# Engineering a Helical Minibinder Against a Bacillus Lipoprotein

The starting design was a 68-residue minibinder that rested two helices against a lipoprotein from Bacillus. No binding assay was performed, so all structures and outcomes here are computed predictions.

Target sequence: MTRTIWTCLFMLLLATSLCACQSVQQFESKRPSAEEVLALDEQADLFQWGKTVYEANVDWTHQLTVTKDQQLGVIQKTAAKHFHHGTATHLKKGTAIYSVKERNDLLIAELNGQIIIYAAHAEG

Starting binder sequence: QLLEARLNAEDEEDFYYYYQRYRASLRRQIRRAQGNRAQRRYYRRRLRRVELRYRRFLLYIRLRRAAA

Computed backbone of the complex, before any changes:
């Protein structure tokens, strides 16, 4: 085996490592968009926060004890499409969004003293 | 209703793609809820509703094609 063949083997190993990084990205890319959810669930009350879509009216959350933690920001706009961070189907612009102390798969929307629990359509 | 404007996306391929991604997310939620019966039951009901919604869409497309 010449040194040229050994060099190609090392470069091939490097390429394989890059493919492994892409596998991690595939897990995150399987997260549904708000448009994908709304196409199949027309009545959904959603917002996008970061790259994750959150939904209200999820019955198993109604029994949970939830405590507001940190304010993460506010809803940026209300829209039917073109979702980005801070876009909501129903929540008004300016609605405060909080993390939840007990769990990382929930967020709380608060407006006029009322609290609404949103659950992530999350992946891994 | 806001979603009706979304479904002006006009082809079966886009709706199939949306269905596949949402179904995959719901199946993952069911697997992640293995120790929580109420959570798993909720996402199973949701998955069935999504499957029925997709079947209604396929029927609509088939009927529309037959009428053309």
């Amino acid at each position: 085996m010449t040194r040229t063949i050994w060099t190609c083997l090392f470069m091939l190993l490097l390429a394989t490592s890059l493919c492994a990084c892409q596998s991690v990205q595939q897990f995150e890319s399987k997260r549904p968009s708000a448009e994908e959810v709304l196409a199949l669930d027309e009545q959904a009350d959603l917002f996008q926060w970061g790259k994750t879509v959150y939904e209200a009216n999820v019955d198993w959350t109604h029994q949970l004890t939830v405590t507001k933690d940190q304010q993460l920001g506010v809803i940026q706009k209300t829209a039917a499409k073109h979702f980005h961070h801070g876009t909501a189907t129903h929540l008004k612009k300016g609605t405060a969004i909080y993390s939840v102390k007990e769990r990382n798969d929930l967020l709380i929307a608060e407006l006029n003293g009322q609290i609404i629990i949103y659950a992530a359509h999350a992946e891994g | 209703q806001l979603l009706e404007a979304r479904l002006n996306a006009e082809d079966e391929e886009d709706f199939y793609y949306y269905y596949q991604r949402y179904r995959a997310s719901l199946r993952r939620q069911i697997r992640r809820a293995q120790g929580n019966r109420a959570q798993r039951r909720y996402y199973r009901r949701r998955l069935r509703r999504v499957e029925l919604r997709y079947r209604r869409f396929l029927l609509y497309i088939r009927l529309r094609r037959a009428a053309a």

On the binder's first helix, F15, Y18, Y19 and Y22 covered a helical patch of the target comprising E36, V37, A39 and L40, while R21 formed a salt bridge with target E36. On its second helix, Q39, Y42 and Y43 gathered around target W60, and R45, R46 and R53 paired with target acids. Each design below made one or more swaps in the best binder so far, called the parent sequence.

## Design 1: L2N

The binder bearing L2N was predicted to engage the target more tightly than the parent sequence. Near the start of helix 1, leucine had only grazed the target, and asparagine made no lasting contact. Farther along, binder R28 gained contact with target G124, and Q29 and R32 with target A122, so the benefit may have been indirect. L2N was carried forward.

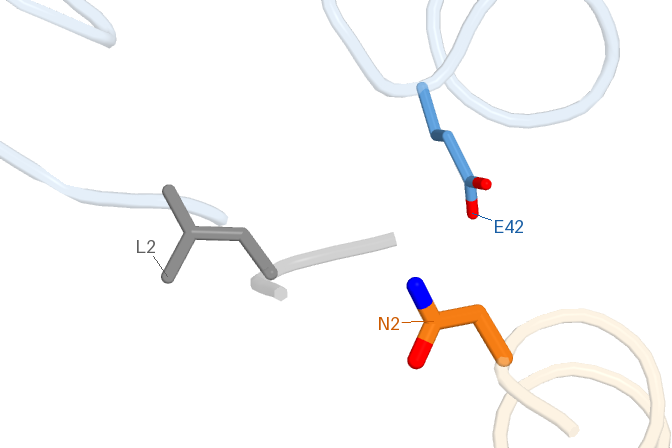
The L2N swap near target E42, with the old binder laid onto the new pose, the old side chain in gray, the new one in orange and target residues in blue. Here and below, any dashes link polar atoms that lie close in one sampled model; the text counts only contacts that most of the models share.

## Design 2: D14W, Y18R and R53N

The variant with D14W, Y18R and R53N was predicted to bind far less tightly than the parent sequence. Binder D14 had made no stable contact, but Y18 had covered target E36 and A39, and R53 had touched target L40 and paired with E42. No reliable binding mode emerged. Losing the ring or the charge could have been responsible.

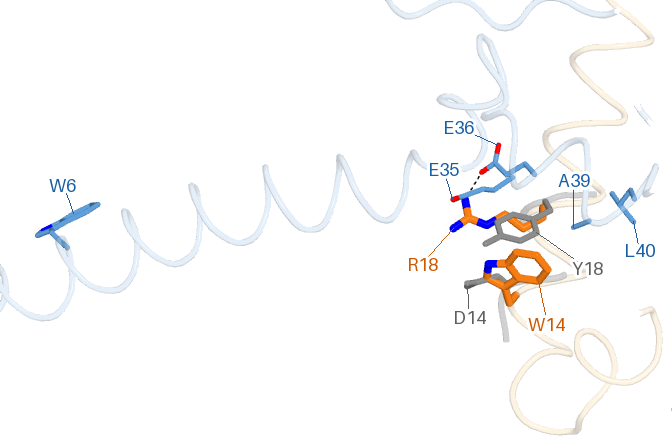
Y18R and D14W with target W6, E35, E36, A39 and L40.

## Design 3: R53H

Relative to the parent sequence, R53H made the modelled interaction weaker, leaving the binder's placement uncertain. On helix 2, arginine had offered a hydrocarbon stem to target L40 and a positive tip to E42. Histidine, shorter and mostly neutral, probably could not do both jobs.

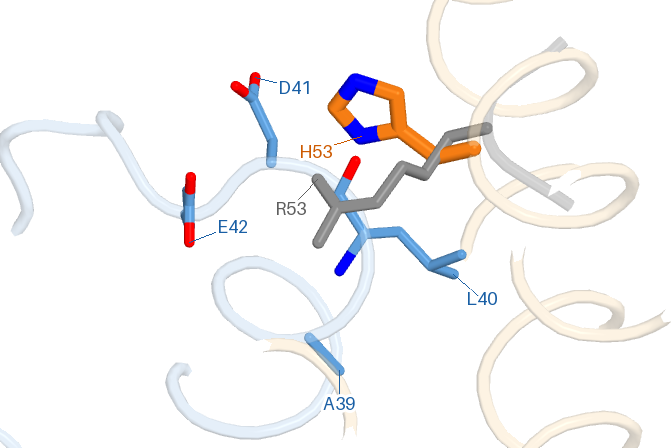
R53H with target A39, L40, D41 and E42.

## Design 4: N2T

Compared with the parent sequence, N2T left the predicted association about the same. Neither small polar residue maintained a target contact, and the loss of contact between binder R32 and target A122 carried no evident cost. N2 was retained.

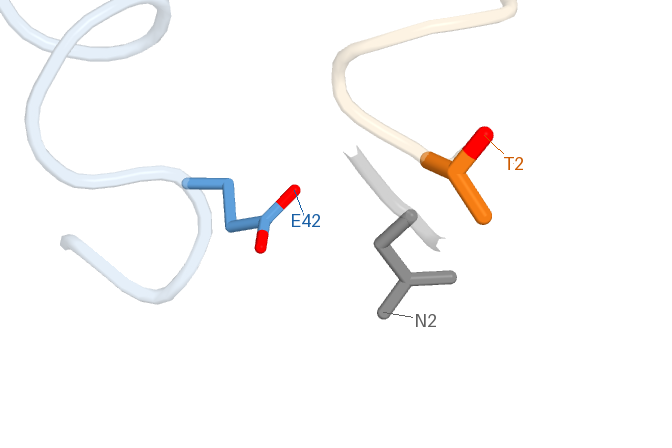
N2T near target E42.

## Design 5: Y16K

Y16K hurt computed binding. In the parent sequence, this helix 1 tyrosine had leaned against target F27, whereas the lysine variant could not be placed with confidence. A flexible, charged side chain was presumably a poorer partner for an aromatic ring.

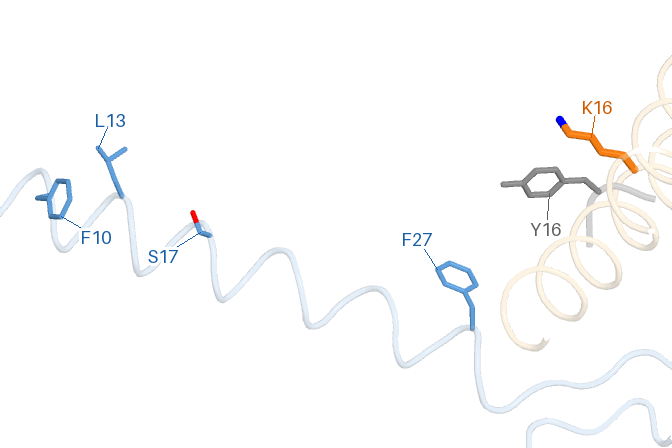
Y16K with target F10, L13, S17 and F27.

## Design 6: Y22H and Y43M

The binder bearing Y22H and Y43M was predicted to engage the target far less tightly than the parent sequence, and it had no dependable pose. Binder Y22 had nestled against target V37, L40 and H121, while Y43 had both touched and hydrogen-bonded to target W60. Each helix gave up a tyrosine, and their shares of the loss could not be separated here.

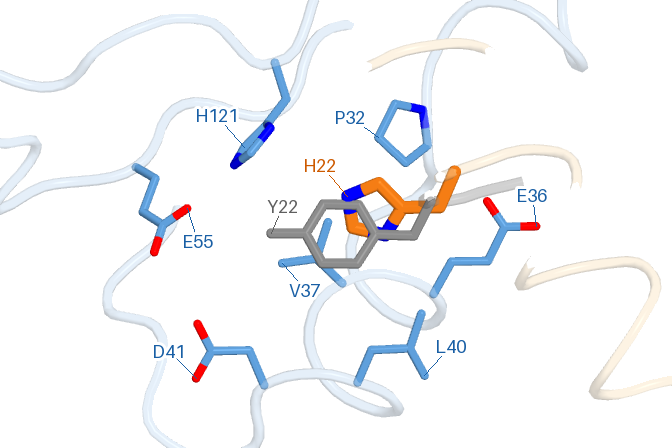
Y22H with target P32, E36, V37, L40 and H121 among the surrounding residues.

## Design 7: Y43F

The Y43F variant was predicted to bind far less tightly than the parent sequence, with no trustworthy placement. Phenylalanine preserved the ring and removed only the hydroxyl. This suggested that the hydrogen bond to target W60 mattered, and methionine in Design 6 had likewise lacked that hydroxyl.

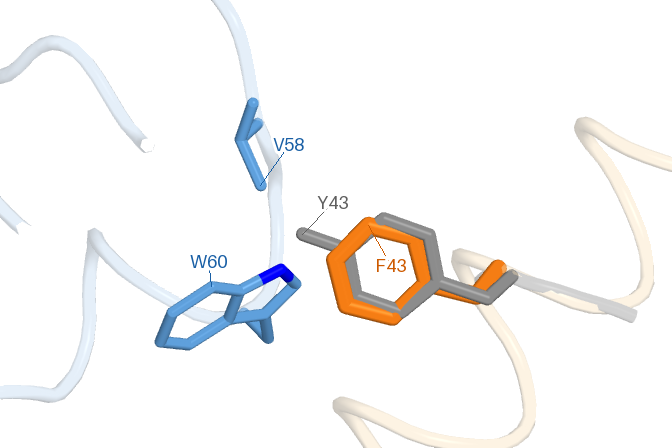
Y43F with target V58 and W60.

## Design 8: R49K

Relative to the parent sequence, R49K made the predicted interaction stronger. The contacts did not explain why: this helix 2 position lost its salt bridge with target D41, and binder R32 lost contact with target A122. R49K was carried forward.

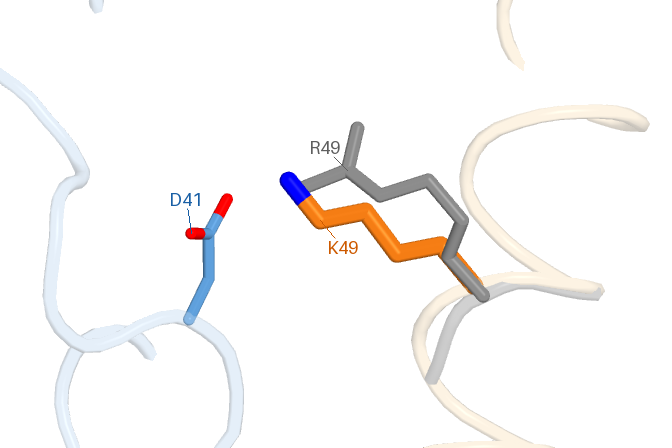
R49K beside target D41.

## Design 9: Y54R

Compared with the parent sequence, Y54R greatly weakened the modelled association and left the pose unresolved. The tyrosine had made no persistent target contact, so the interface offered no explanation. It may have supported the binder's own fold.

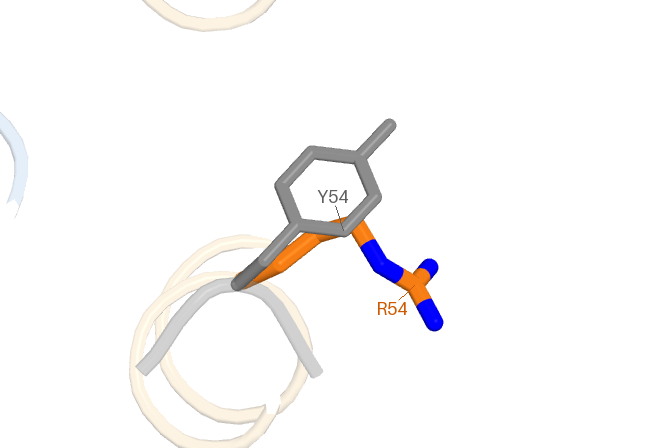
Y54R, with no target residue close enough to be drawn.

## Design 10: R6Y, Q29M and Q39E

Together, R6Y, Q29M and Q39E badly hurt predicted binding, and no reliable complex emerged. Binder R6 had lain outside the interface. Q29 had touched target A122 and hydrogen-bonded to the backbone of A120, a bond that methionine was ill suited to replace. Q39 had rested on target W60, where glutamate would add charge to a largely acidic region. No swap could be blamed individually.

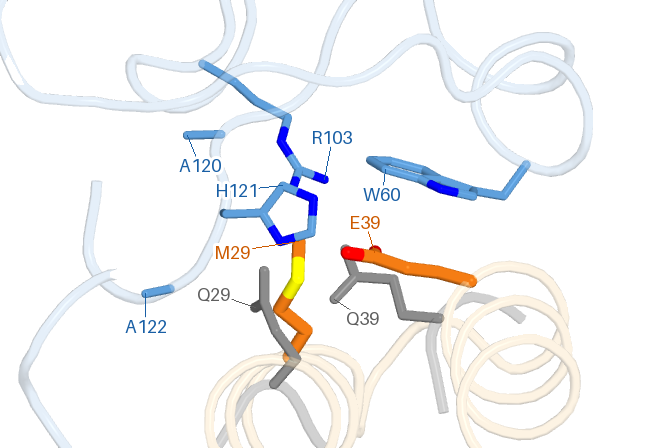
Q29M and Q39E with target W60, R103, A120, H121 and A122.

## Design 11: R6E, Q39V and K49N

The binder bearing R6E, Q39V and K49N was predicted to engage the target far less tightly than the parent sequence, and its position was uncertain. Of the replaced residues, only Q39 had maintained a contact, with target W60. Valine's short reach and low helix propensity, or the lost positive charges at binder positions 6 and 49, might have contributed.

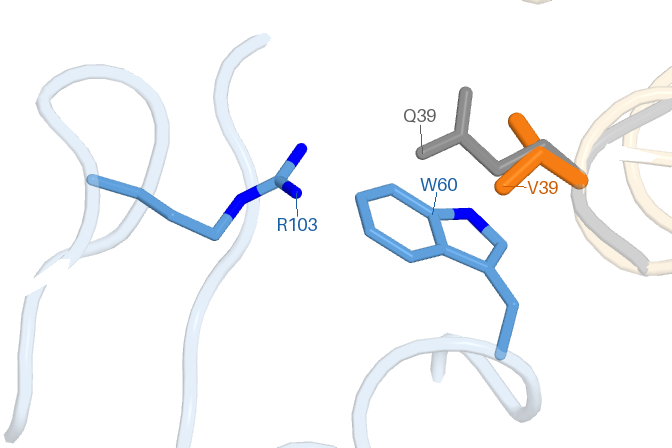
Q39V near target W60 and R103, with the variant laid onto the earlier design's pose.

## Design 12: R32K

The R32K variant was predicted to bind far less tightly than the parent sequence and yielded no credible pose. This helix 1 arginine had merely brushed target A122 and E123, and lysine conserved its charge. Such light contacts did not account for so large a loss.

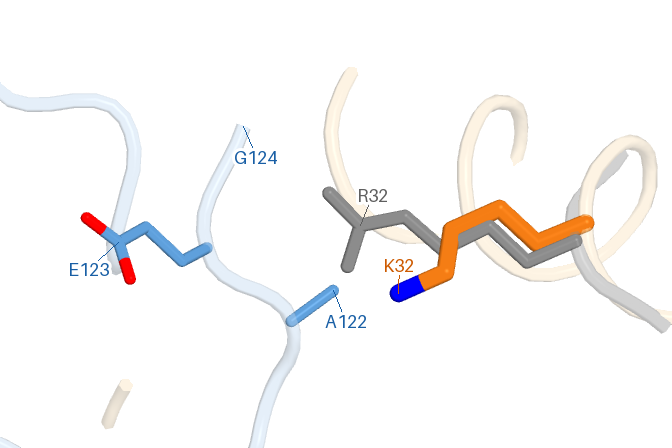
R32K near target A122, E123 and G124, with the variant laid onto the earlier design's pose.

## Design 13: R28W and V50W

Relative to the parent sequence, R28W and V50W made the computed interaction much weaker. Binder R28 had lain along target E123 and G124, and V50 against target L40. Either bulky ring might have crowded its site, but the pose was too uncertain to tell.

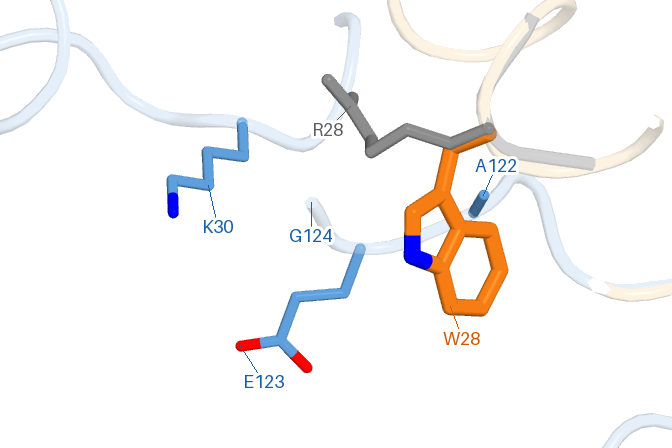
R28W near target K30, A122, E123 and G124, with the variant laid onto the earlier design's pose.

## Design 14: S25W and Q39R

Compared with the parent sequence, S25W and Q39R strengthened the predicted association. On helix 1, serine had touched only target P32. Tryptophan spread across target R31, P32 and H121 and hydrogen-bonded to the backbone of A122, apparently filling space between two loops. Meanwhile, binder Y22 lost contact with target H121, and Q29 with A120 and A122.

On helix 2, R39 kept the contact with target W60 but brought its positive charge close to target R103. The contacts made tryptophan the likelier contributor, although it was not tested alone. Both swaps were carried forward.

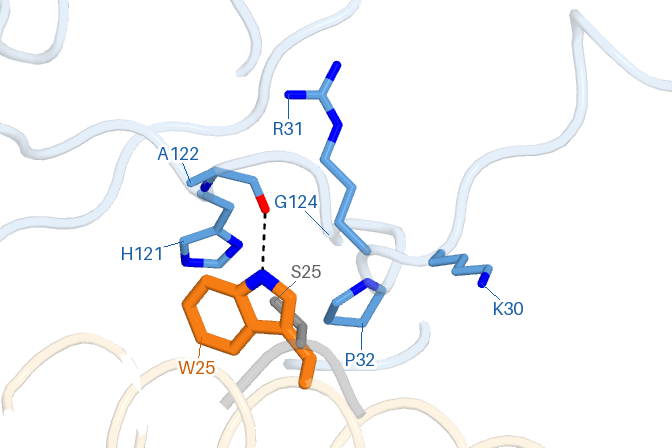
S25W with target K30, R31, P32, H121, A122 and G124.

## Design 15: R21L

R21L severely hurt modelled binding. Arginine had formed a salt bridge with target E36 and a hydrogen bond to the backbone of target R31. Leucine could make neither, and instead lay against target P32, E36, V37 and L40 in a different pose. The polar links had probably helped to position helix 1.

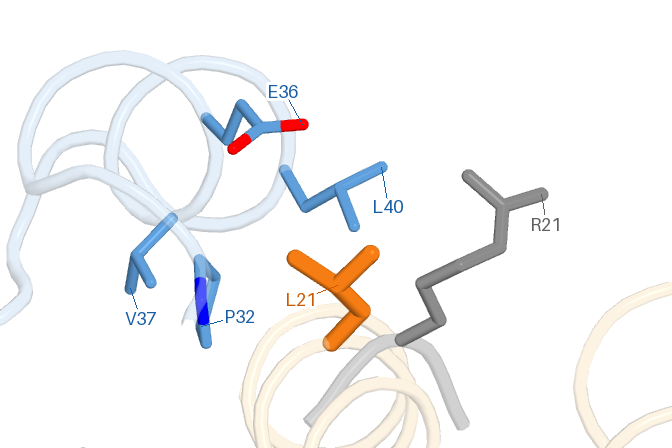
R21L with target P32, E36, V37 and L40, with the old binder laid onto the new pose.

## Design 16: R39M

The binder bearing R39M was predicted to engage the target about as tightly as the parent sequence. Methionine still touched target W60 and removed the like-charge pairing with target R103, but binder R53 lost its salt bridge with target E42. A long side chain seemed sufficient here, charged or not. R39 was retained.

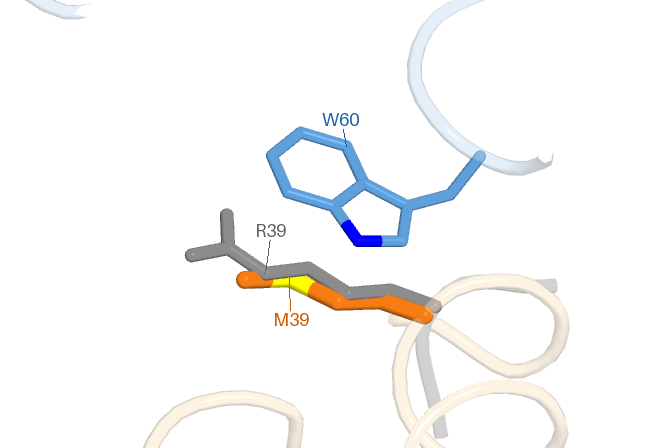
R39M against target W60.

## Design 17: F15M and R32L

The variant with F15M and R32L was predicted to bind about as tightly as the parent sequence. Methionine covered target A39 and L40 as phenylalanine had, while leucine gave up arginine's hydrogen bond to the backbone of target E123. Binder R28 also lost its bond to the backbone of target K30, while Q20 gained contact with target F27 and R53 with E42. Despite Design 12, arginine at position 32 was thus dispensable in this setting. Neither swap was kept.

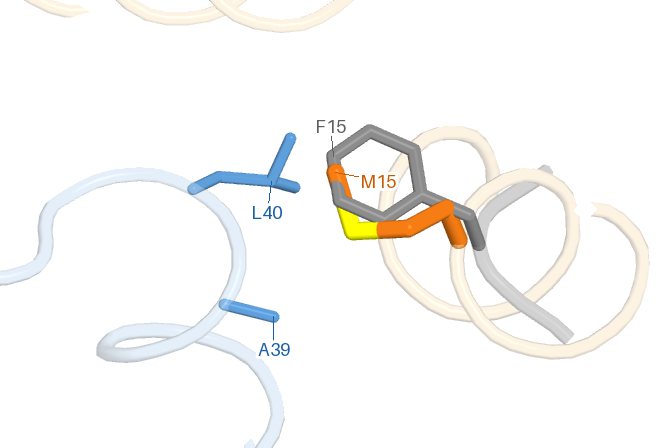
F15M with target A39 and L40.

## Design 18: W25T, R28W and Y42K

Relative to the parent sequence, W25T, R28W and Y42K made the predicted interaction much weaker, with no reliable pose. The swaps removed the large ring between the target loops, an arginine bonded to the backbones of target K30 and G124, and a ring lying over target V58, D59 and W60. Any of these losses could have mattered.

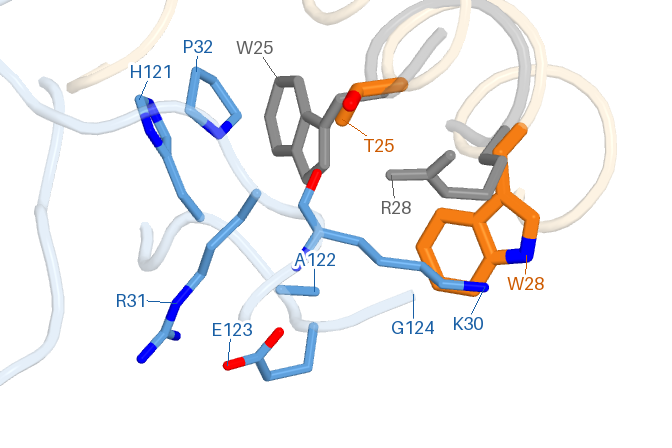
R28W and W25T near target K30 to P32 and H121 to G124, with the variant laid onto the earlier design's pose.

## Design 19: R21H, A38I and Y42H

Compared with the parent sequence, R21H, A38I and Y42H strengthened the computed association. H21 hydrogen-bonded to target E36 and the backbone of K30, preserving the kind of polar attachment that leucine had lacked. I38 pressed against target D59 and W60, which alanine had only skimmed. H42 kept tyrosine's contacts with target V58, D59 and W60 and added a hydrogen bond to the D59 backbone. Binder R46 lost its salt bridge with target D41. The three swaps shared the credit and were all kept.

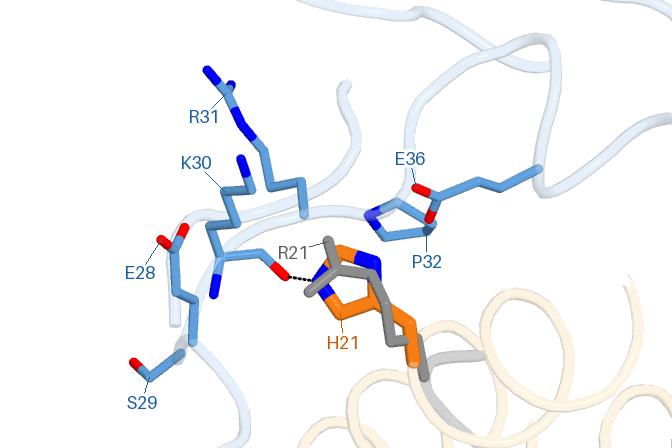
R21H with target E28, S29, K30, R31, P32 and E36.

## The resulting binder

Design 19 was the best overall, with a confidently modelled interface and far stronger predicted binding than the starting design. It carried L2N, R21H, S25W, A38I, Q39R, Y42H and R49K. In this complex, binder K49 formed a salt bridge with target D41, which it had lacked when introduced.

Final binder sequence: QNLEARLNAEDEEDFYYYYQHYRAWLRRQIRRAQGNRIRRRHYRRRLRKVELRYRRFLLYIRLRRAAA

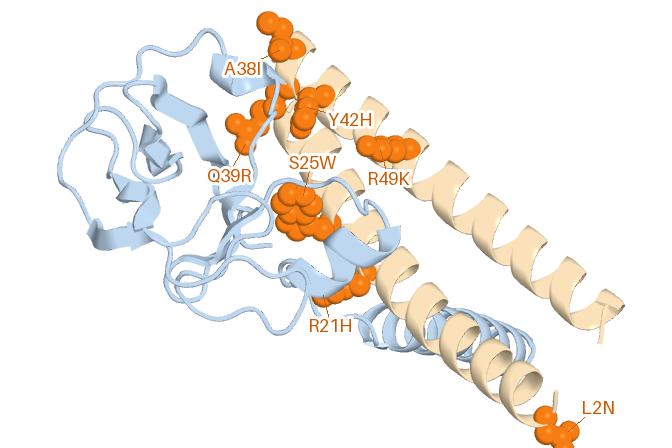
The whole final complex, with the target in pale blue, the binder in pale orange and the side chains that differ from the start as orange spheres.

## What this target asks of a binder

The predictions favored nonpolar coverage of target V37, A39 and L40 by binder F15, Y18, Y19, Y22 and V50, with methionine apparently tolerated at 15. Beside this patch, they favored a side chain at 21 able to hydrogen-bond to target E36 and the nearby backbone. Tryptophan at 25 appeared well suited to the space between target P32 and H121.

Around target W60, the favored arrangement had tyrosine at 43, a long side chain at 39 and a ring at 42, joined by isoleucine at 38, although the evidence for 38 and 42 came only from combined swaps. Positive residues at 45, 46, 49 and 53 complemented target D59, E55, D41 and E42, respectively.

The predictions argued against removing the hydroxyl of binder Y43, placing leucine at 21 or histidine at 53, and charging Y16 or Y54. Tryptophan at 28 appeared only in combinations that fared poorly. Even a conservative swap such as R32K could be costly, so light contact with the target did not guarantee that a position was free to change.